Student: How does a binder grip a surface where aromatic and aliphatic side chains lie beside charged ones? It has to cover the greasy parts without stranding a charge. The target is a bacterial VRR-NUC domain-containing protein, and the binder is an 81-residue helical minibinder.

Target: MAKLHSDLVQKSIKYLNSLPKSNFFPYSPGPYGRRAVSDIVGCYRSRFVAVEIKIGKDTLSSLQKRFIRKAQEADGFGRACWSIEEVRQFVKDINTKLEPTTAFRLST

Starting binder: DEDDEEEIEALRILIEAAEAMIEKIERMMRMVRRMMRRGGGNREDREYEEMLEEMRRNFEKALKKFKEMFREARRRAKKKR

The predicted pose of the binder on its target:
Amino acid sequence: MAKLHSDLVQKSIKYLNSLPKSNFFPYSPGPYGRRAVSDIVGCYRSRFVAVEIKIGKDTLSSLQKRFIRKAQEADGFGRACWSIEEVRQFVKDINTKLEPTTAFRLST
Amino acid sequence: DEDDEEEIEALRILIEAAEAMIEKIERMMRMVRRMMRRGGGNREDREYEEMLEEMRRNFEKALKKFKEMFREARRRAKKKR
Repeated sequence: MAKLHSDLVQKSIKYLNSLPKSNFFPYSPGPYGRRAVSDIVGCYRSRFVAVEIKIGKDTLSSLQKRFIRKAQEADGFGRACWSIEEVRQFVKDINTKLEPTTAFRLST
Repeated sequence: DEDDEEEIEALRILIEAAEAMIEKIERMMRMVRRMMRRGGGNREDREYEEMLEEMRRNFEKALKKFKEMFREARRRAKKKR
């Protein structure tokens, strides 16, 4: 479980940092995050972005849900992802929200 | 009130995350500027510094929003008491 989580975090950071105008870091729980609520934080296309990595049947805690909601309320993005495919889909969804006409063109 | 406490805690963590990211970015900017002084700076170094400056501004904007939300959440919790 810990190795699967760690592997997915590393794979996700590698992918996220391959994107244009992006910079992502693993978020360390040290003195600032005694109760870690996001595995990855960063910036993408001028927005704060948080990604929580989940394995198997794990789900978001109430604190993690609030963390994500508050990031969204501040014009950022946040999502829990269980696979690299879900991380890629999250990025696609961010792009769609930021470029509505781009989403229209892709559908035609 | 437990909902209020969780909201305040979530915002505190967001503020801490944004502050940590700004500090990392500022450290990276100092390193790039030092390298540019020694090596005369090339186009890639300047483009990287510009990206770091844009990123810092974006995180400062997010931090300001998180702090505003934090103060409002504390006000709401205080009002309920």

Tutor: It starts with its first helix lying across the target's Y27, F48 and F67, and its acidic end paired with R66 and K70. Its second helix runs from the target's N23 to D75. All structures and binding effects here are computed, not measured.

Student: What do the binder swaps L14S and F66H do?

Tutor: They give a large predicted loss. L14 nestles among the target's F48, F67, K70 and A71, and F66 covers F48, A71 and A74. The candidate cannot be placed reliably, perhaps because two polar groups now face a greasy patch.

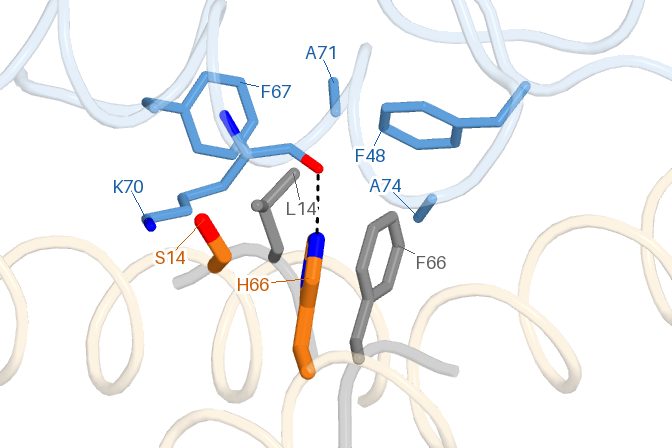
L14S and F66H near target F48, F67, K70, A71 and A74, with old side chains gray, new ones orange and target residues blue. These views use one predicted model apiece and draw its polar contacts as dashes; only those that persist from model to model count as bonds in the text.

Student: And A10S with L14R?

Tutor: Again a large predicted loss, with no dependable pose. A10 lies against the target's R66 and F67. Serine adds polarity there, while arginine brings a positive charge toward the target's K70; either could be costly.

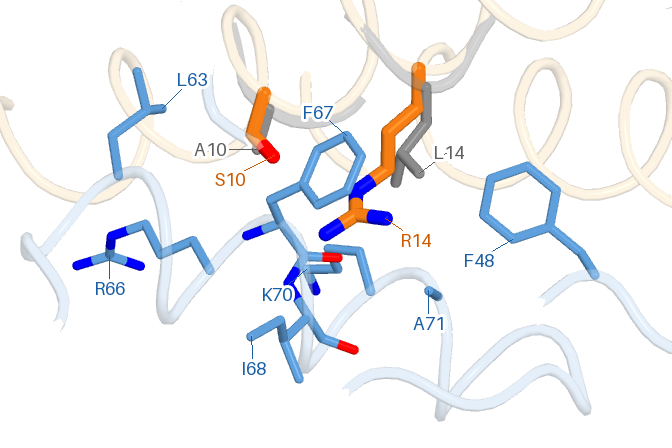
L14R and A10S, laid onto the earlier pose, near target F48, R66, F67 and K70.

Student: What about I25L and A62T?

Tutor: This candidate is predicted to bind much more tightly and becomes the best design so far. Position 25 goes from no steady contact to grazing the target's N23. T62 rests on the target's F48, which alanine hardly reaches, and the binder's A17 and K24 gain hydrogen bonds to Y27 and N23. The helices may sit better, though neither swap can claim the credit alone.

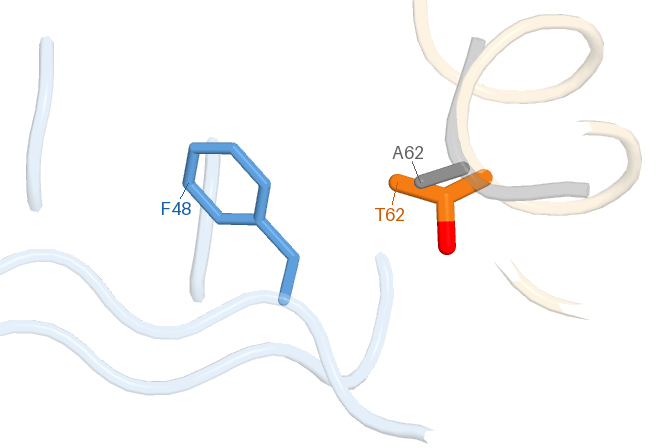
A62T beside target F48.

Student: Next, L14I and K65N?

Tutor: The predicted loss is large, and the placement is uncertain. Isoleucine branches closer to the backbone and may fit leucine's niche poorly, while asparagine shortens a side chain that lies against the target's A74.

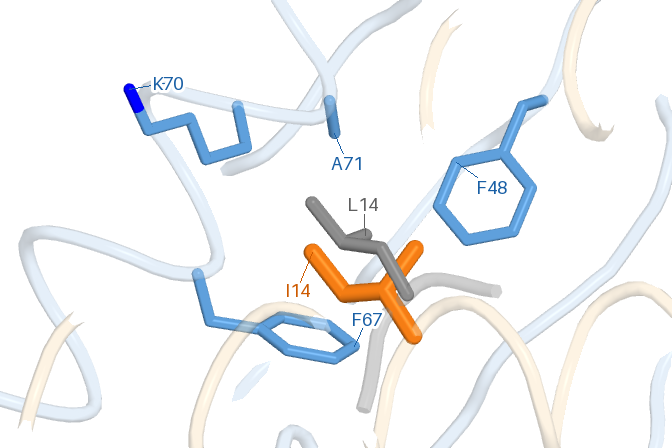
L14I among target F48, F67, K70 and A71.

Student: How do L14M and F59Y fare?

Tutor: They are predicted to bind far more weakly, without a trustworthy pose. Methionine is more flexible than leucine, and tyrosine adds a hydroxyl where F59 meets the target's G42, C43 and F48. Either might disturb the fit.

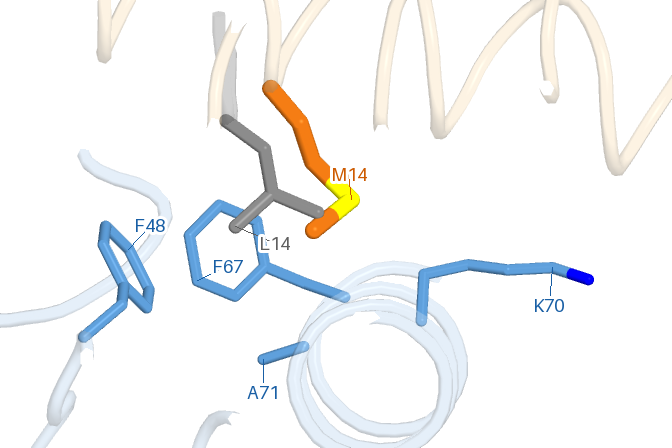
L14M among target F48, F67, K70 and A71.

Student: And L14A with A20F?

Tutor: Predicted binding is essentially unchanged, so neither is kept. A14 retains only the target's F67, while position 20 extends from F25 to Y27 and V41 as well. The ring may offset what alanine gives up, so leucine at 14 is not indispensable.

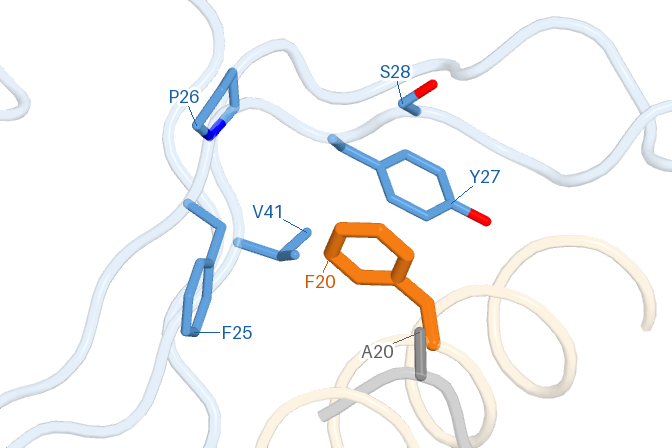
A20F near target F25, Y27 and V41.

Student: What happens with I13L and E16H?

Tutor: There is a predicted gain, and both carry forward. L13 keeps the target's V37 and F67, and its backbone takes over from A17 in hydrogen bonding to Y27. Position 16 trades a salt bridge with the target's R34 for a hydrogen bond to Y27 and contact with Y27 and P29. A small polar ring plausibly suits this loop.

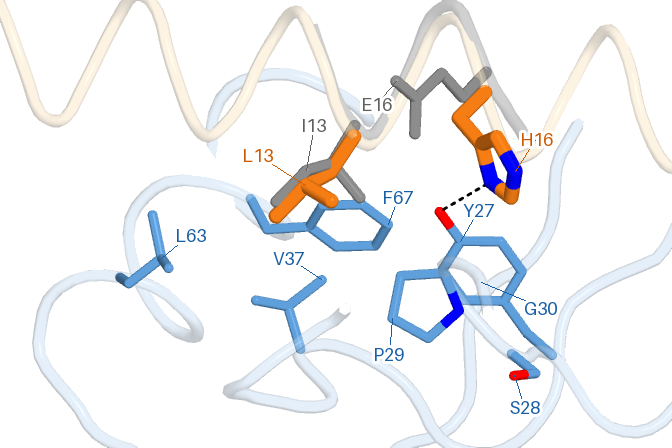
I13L and E16H near target Y27, P29, V37 and F67.

Student: Then H16W and A17M?

Tutor: A large predicted loss. W16 leaves the target's Y27 and P29 for R34, giving up the hydrogen bond. M17 adds the target's F67 to alanine's Y27, V41 and F48, but the second helix loses its hold on K21, S22 and the S46 hydrogen bond. The extra bulk may shift the binder.

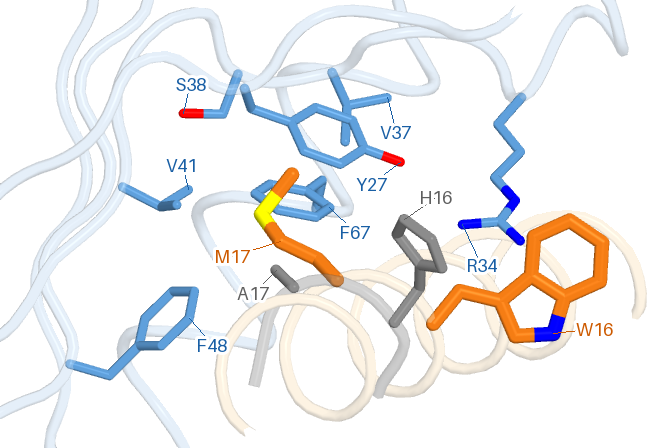
H16W and A17M near target Y27, R34, V41, F48 and F67.

Student: What of E7G and K24R?

Tutor: Predicted binding holds level, and they are left out. G7 loses the salt bridge to the target's K70, and R24 stays on F25 without lysine's hydrogen bond to N23. Those polar links seem dispensable, perhaps because water can replace them.

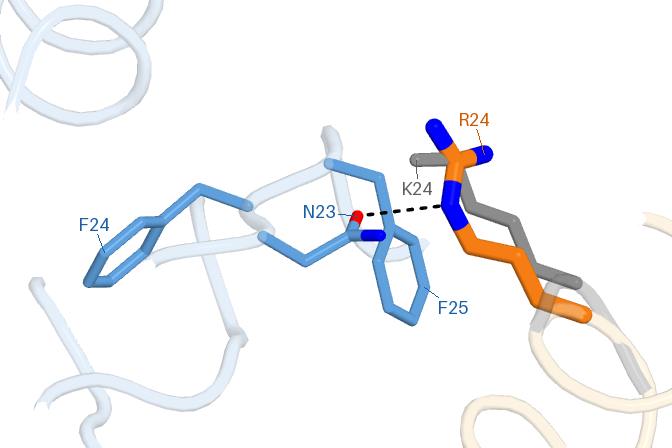
K24R beside target N23 and F25.

Student: And A20E with F66L?

Tutor: The candidate is predicted to bind more weakly. E20 loses the target's F25 and only brushes Y27 and S28, with no salt bridge. L66 keeps A74 but no longer reaches F48. An unpaired charge or thinner cover could explain it.

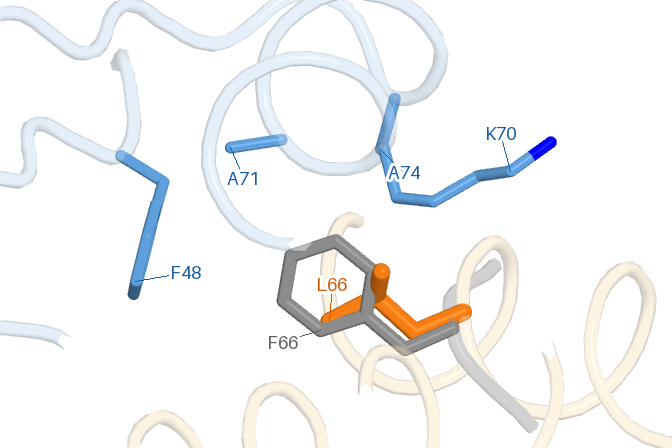
F66L near target F48, K70, A71 and A74.

Student: How about A20Y and F66M?

Tutor: No real change is predicted, so the best design so far stands. Y20 exchanges the target's F25 for Y27 and V41, and hydrogen bonds to the backbone of P26. M66 holds both F48 and A74, suggesting that a flexible hydrophobic chain can stand in for the ring.

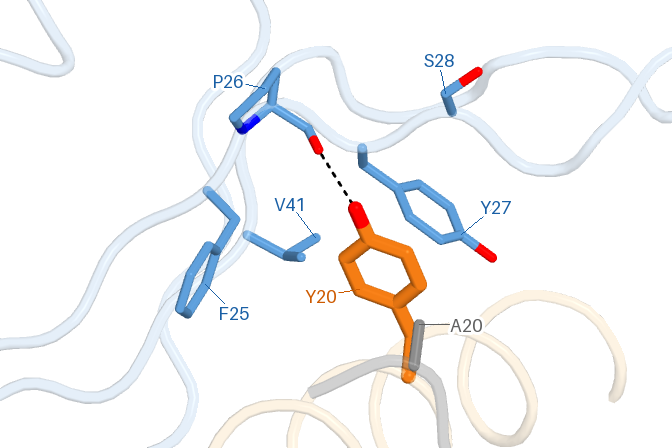
A20Y near target F25, P26, Y27 and V41.

Student: What do L11A and L25K give?

Tutor: A predicted loss. A11 scarcely reaches the target's K70, which leucine leans on. K25 turns a faint contact with N23 into a hydrogen bond, yet the pair does not pay off, possibly because of the lost cover on K70.

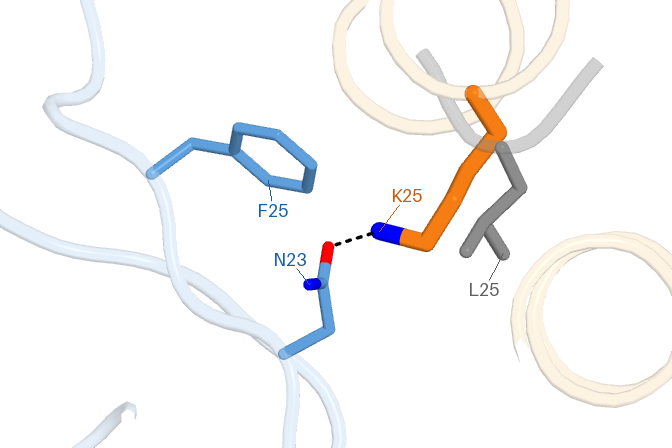
L25K beside target N23 and F25.

Student: And E6M with A17I?

Tutor: Much weaker binding is predicted. M6 still meets the target's S62, L63 and R66, but forfeits glutamate's hydrogen bonds and its salt bridge to R66. I17 adds the target's F67, as methionine does. Lost polar pairing and crowding are both plausible causes.

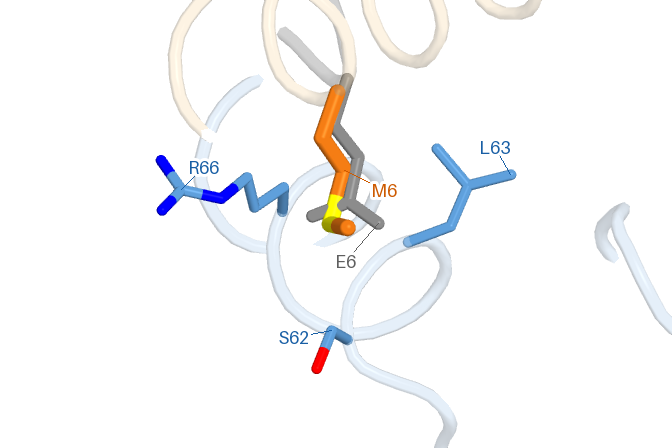
E6M near target S62, L63 and R66.

Student: What about L25H and F59I?

Tutor: They are predicted to bind more tightly, giving a new best design so far. H25 hydrogen bonds to the target's N23 and lies against F25, which leucine misses. I59 keeps only C43, releasing G42 and F48, while the binder's M21 moves onto F48. The smaller side chain may make room for it.

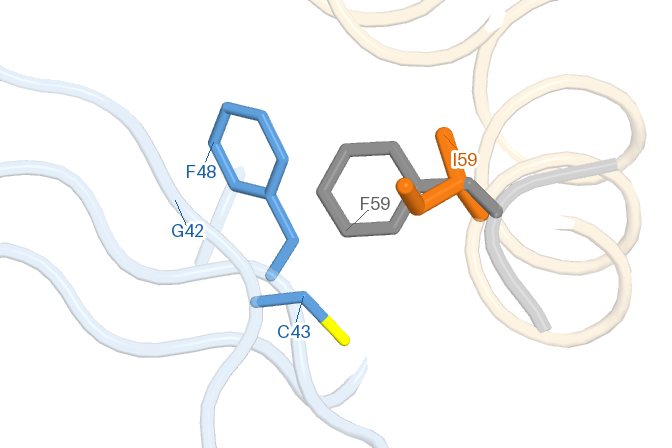
F59I near target G42, C43 and F48.

Student: Then L11Y and H25L?

Tutor: The result is a large predicted loss. Y11 touches the target's K70 just as leucine does, while L25 loses F25 and the hydrogen bond to N23. That fits a role for histidine, although tyrosine may share the blame.

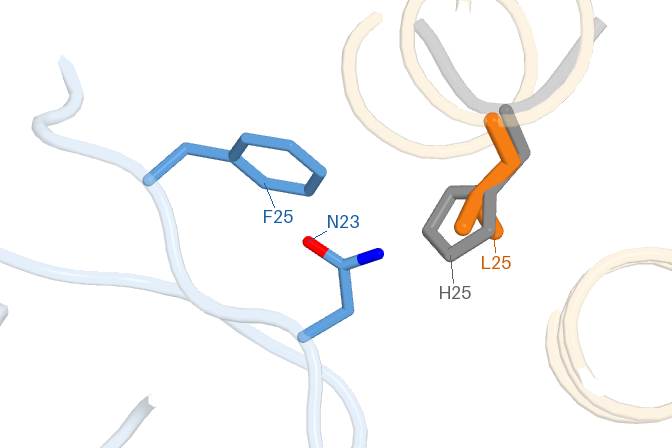
H25L beside target N23 and F25.

Student: And R12K with A20L?

Tutor: Predicted binding stays about the same, and neither is adopted. K12 drops arginine's like-charge contact with the target's R34, and L20 reaches Y27 where alanine now has no steady partner. Both look helpful, so the contacts don't explain the flat result.

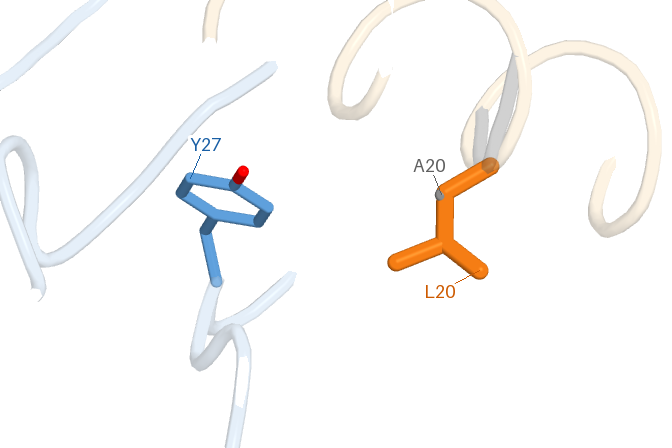
A20L beside target Y27.

Student: How do H25R and N58L turn out?

Tutor: They bring a predicted loss. R25 lets go of the target's N23 and F25, and L58 touches S46 but cannot hydrogen bond as asparagine does. Either missing bond could matter.

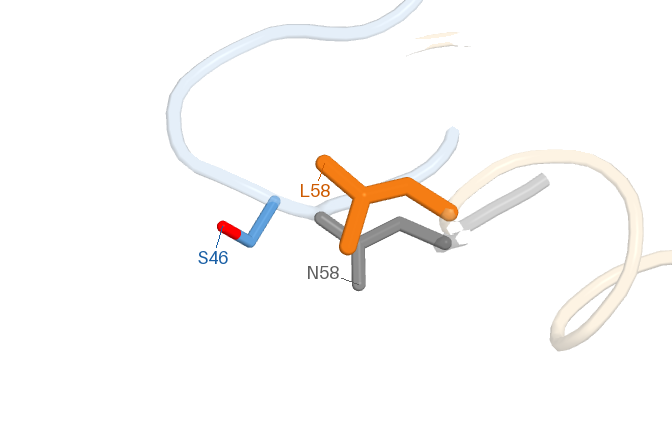
N58L beside target S46.

Student: Which design is best overall?

Tutor: The one carrying I13L, E16H, I25H, F59I and A62T. It is predicted to bind much more tightly than the start, with a confidently modelled interface.

Final binder: DEDDEEEIEALRLLIHAAEAMIEKHERMMRMVRRMMRRGGGNREDREYEEMLEEMRRNIEKTLKKFKEMFREARRRAKKKR

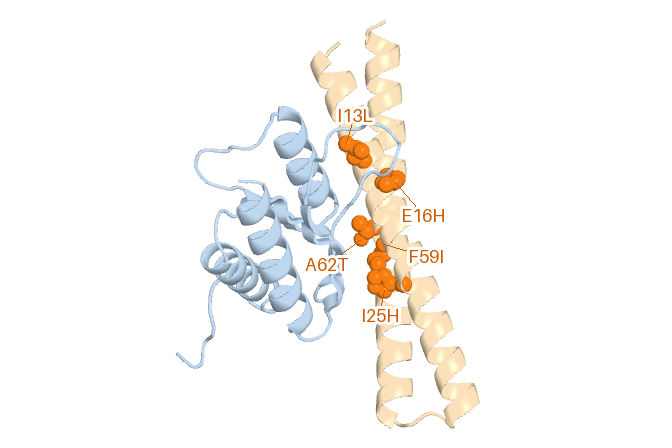
The final complex, with the target pale blue, the binder pale orange and side chains that differ from the start as orange spheres.

Student: So what does this target want?

Tutor: The predictions favor a hydrophobic center over the target's F48 and F67, supplied by the binder's L13, L14, M21 and F66, with compact A17 and T62 alongside and I59 on the target's C43. Around it they favor polar partners: binder H16 for target Y27, H25 for N23, N58 for S46, and E6 for S62 and R66. The binder's L11 covers the stem of the target's K70, and position 20 accepts large uncharged side chains without clear benefit.

Because the swaps come in pairs, the cautions are inferences. The predictions argue against polar or charged groups at binder position 14, extra bulk at 17, an acid at 20, and giving up the hydrogen bonds at 6, 16, 25 and 58.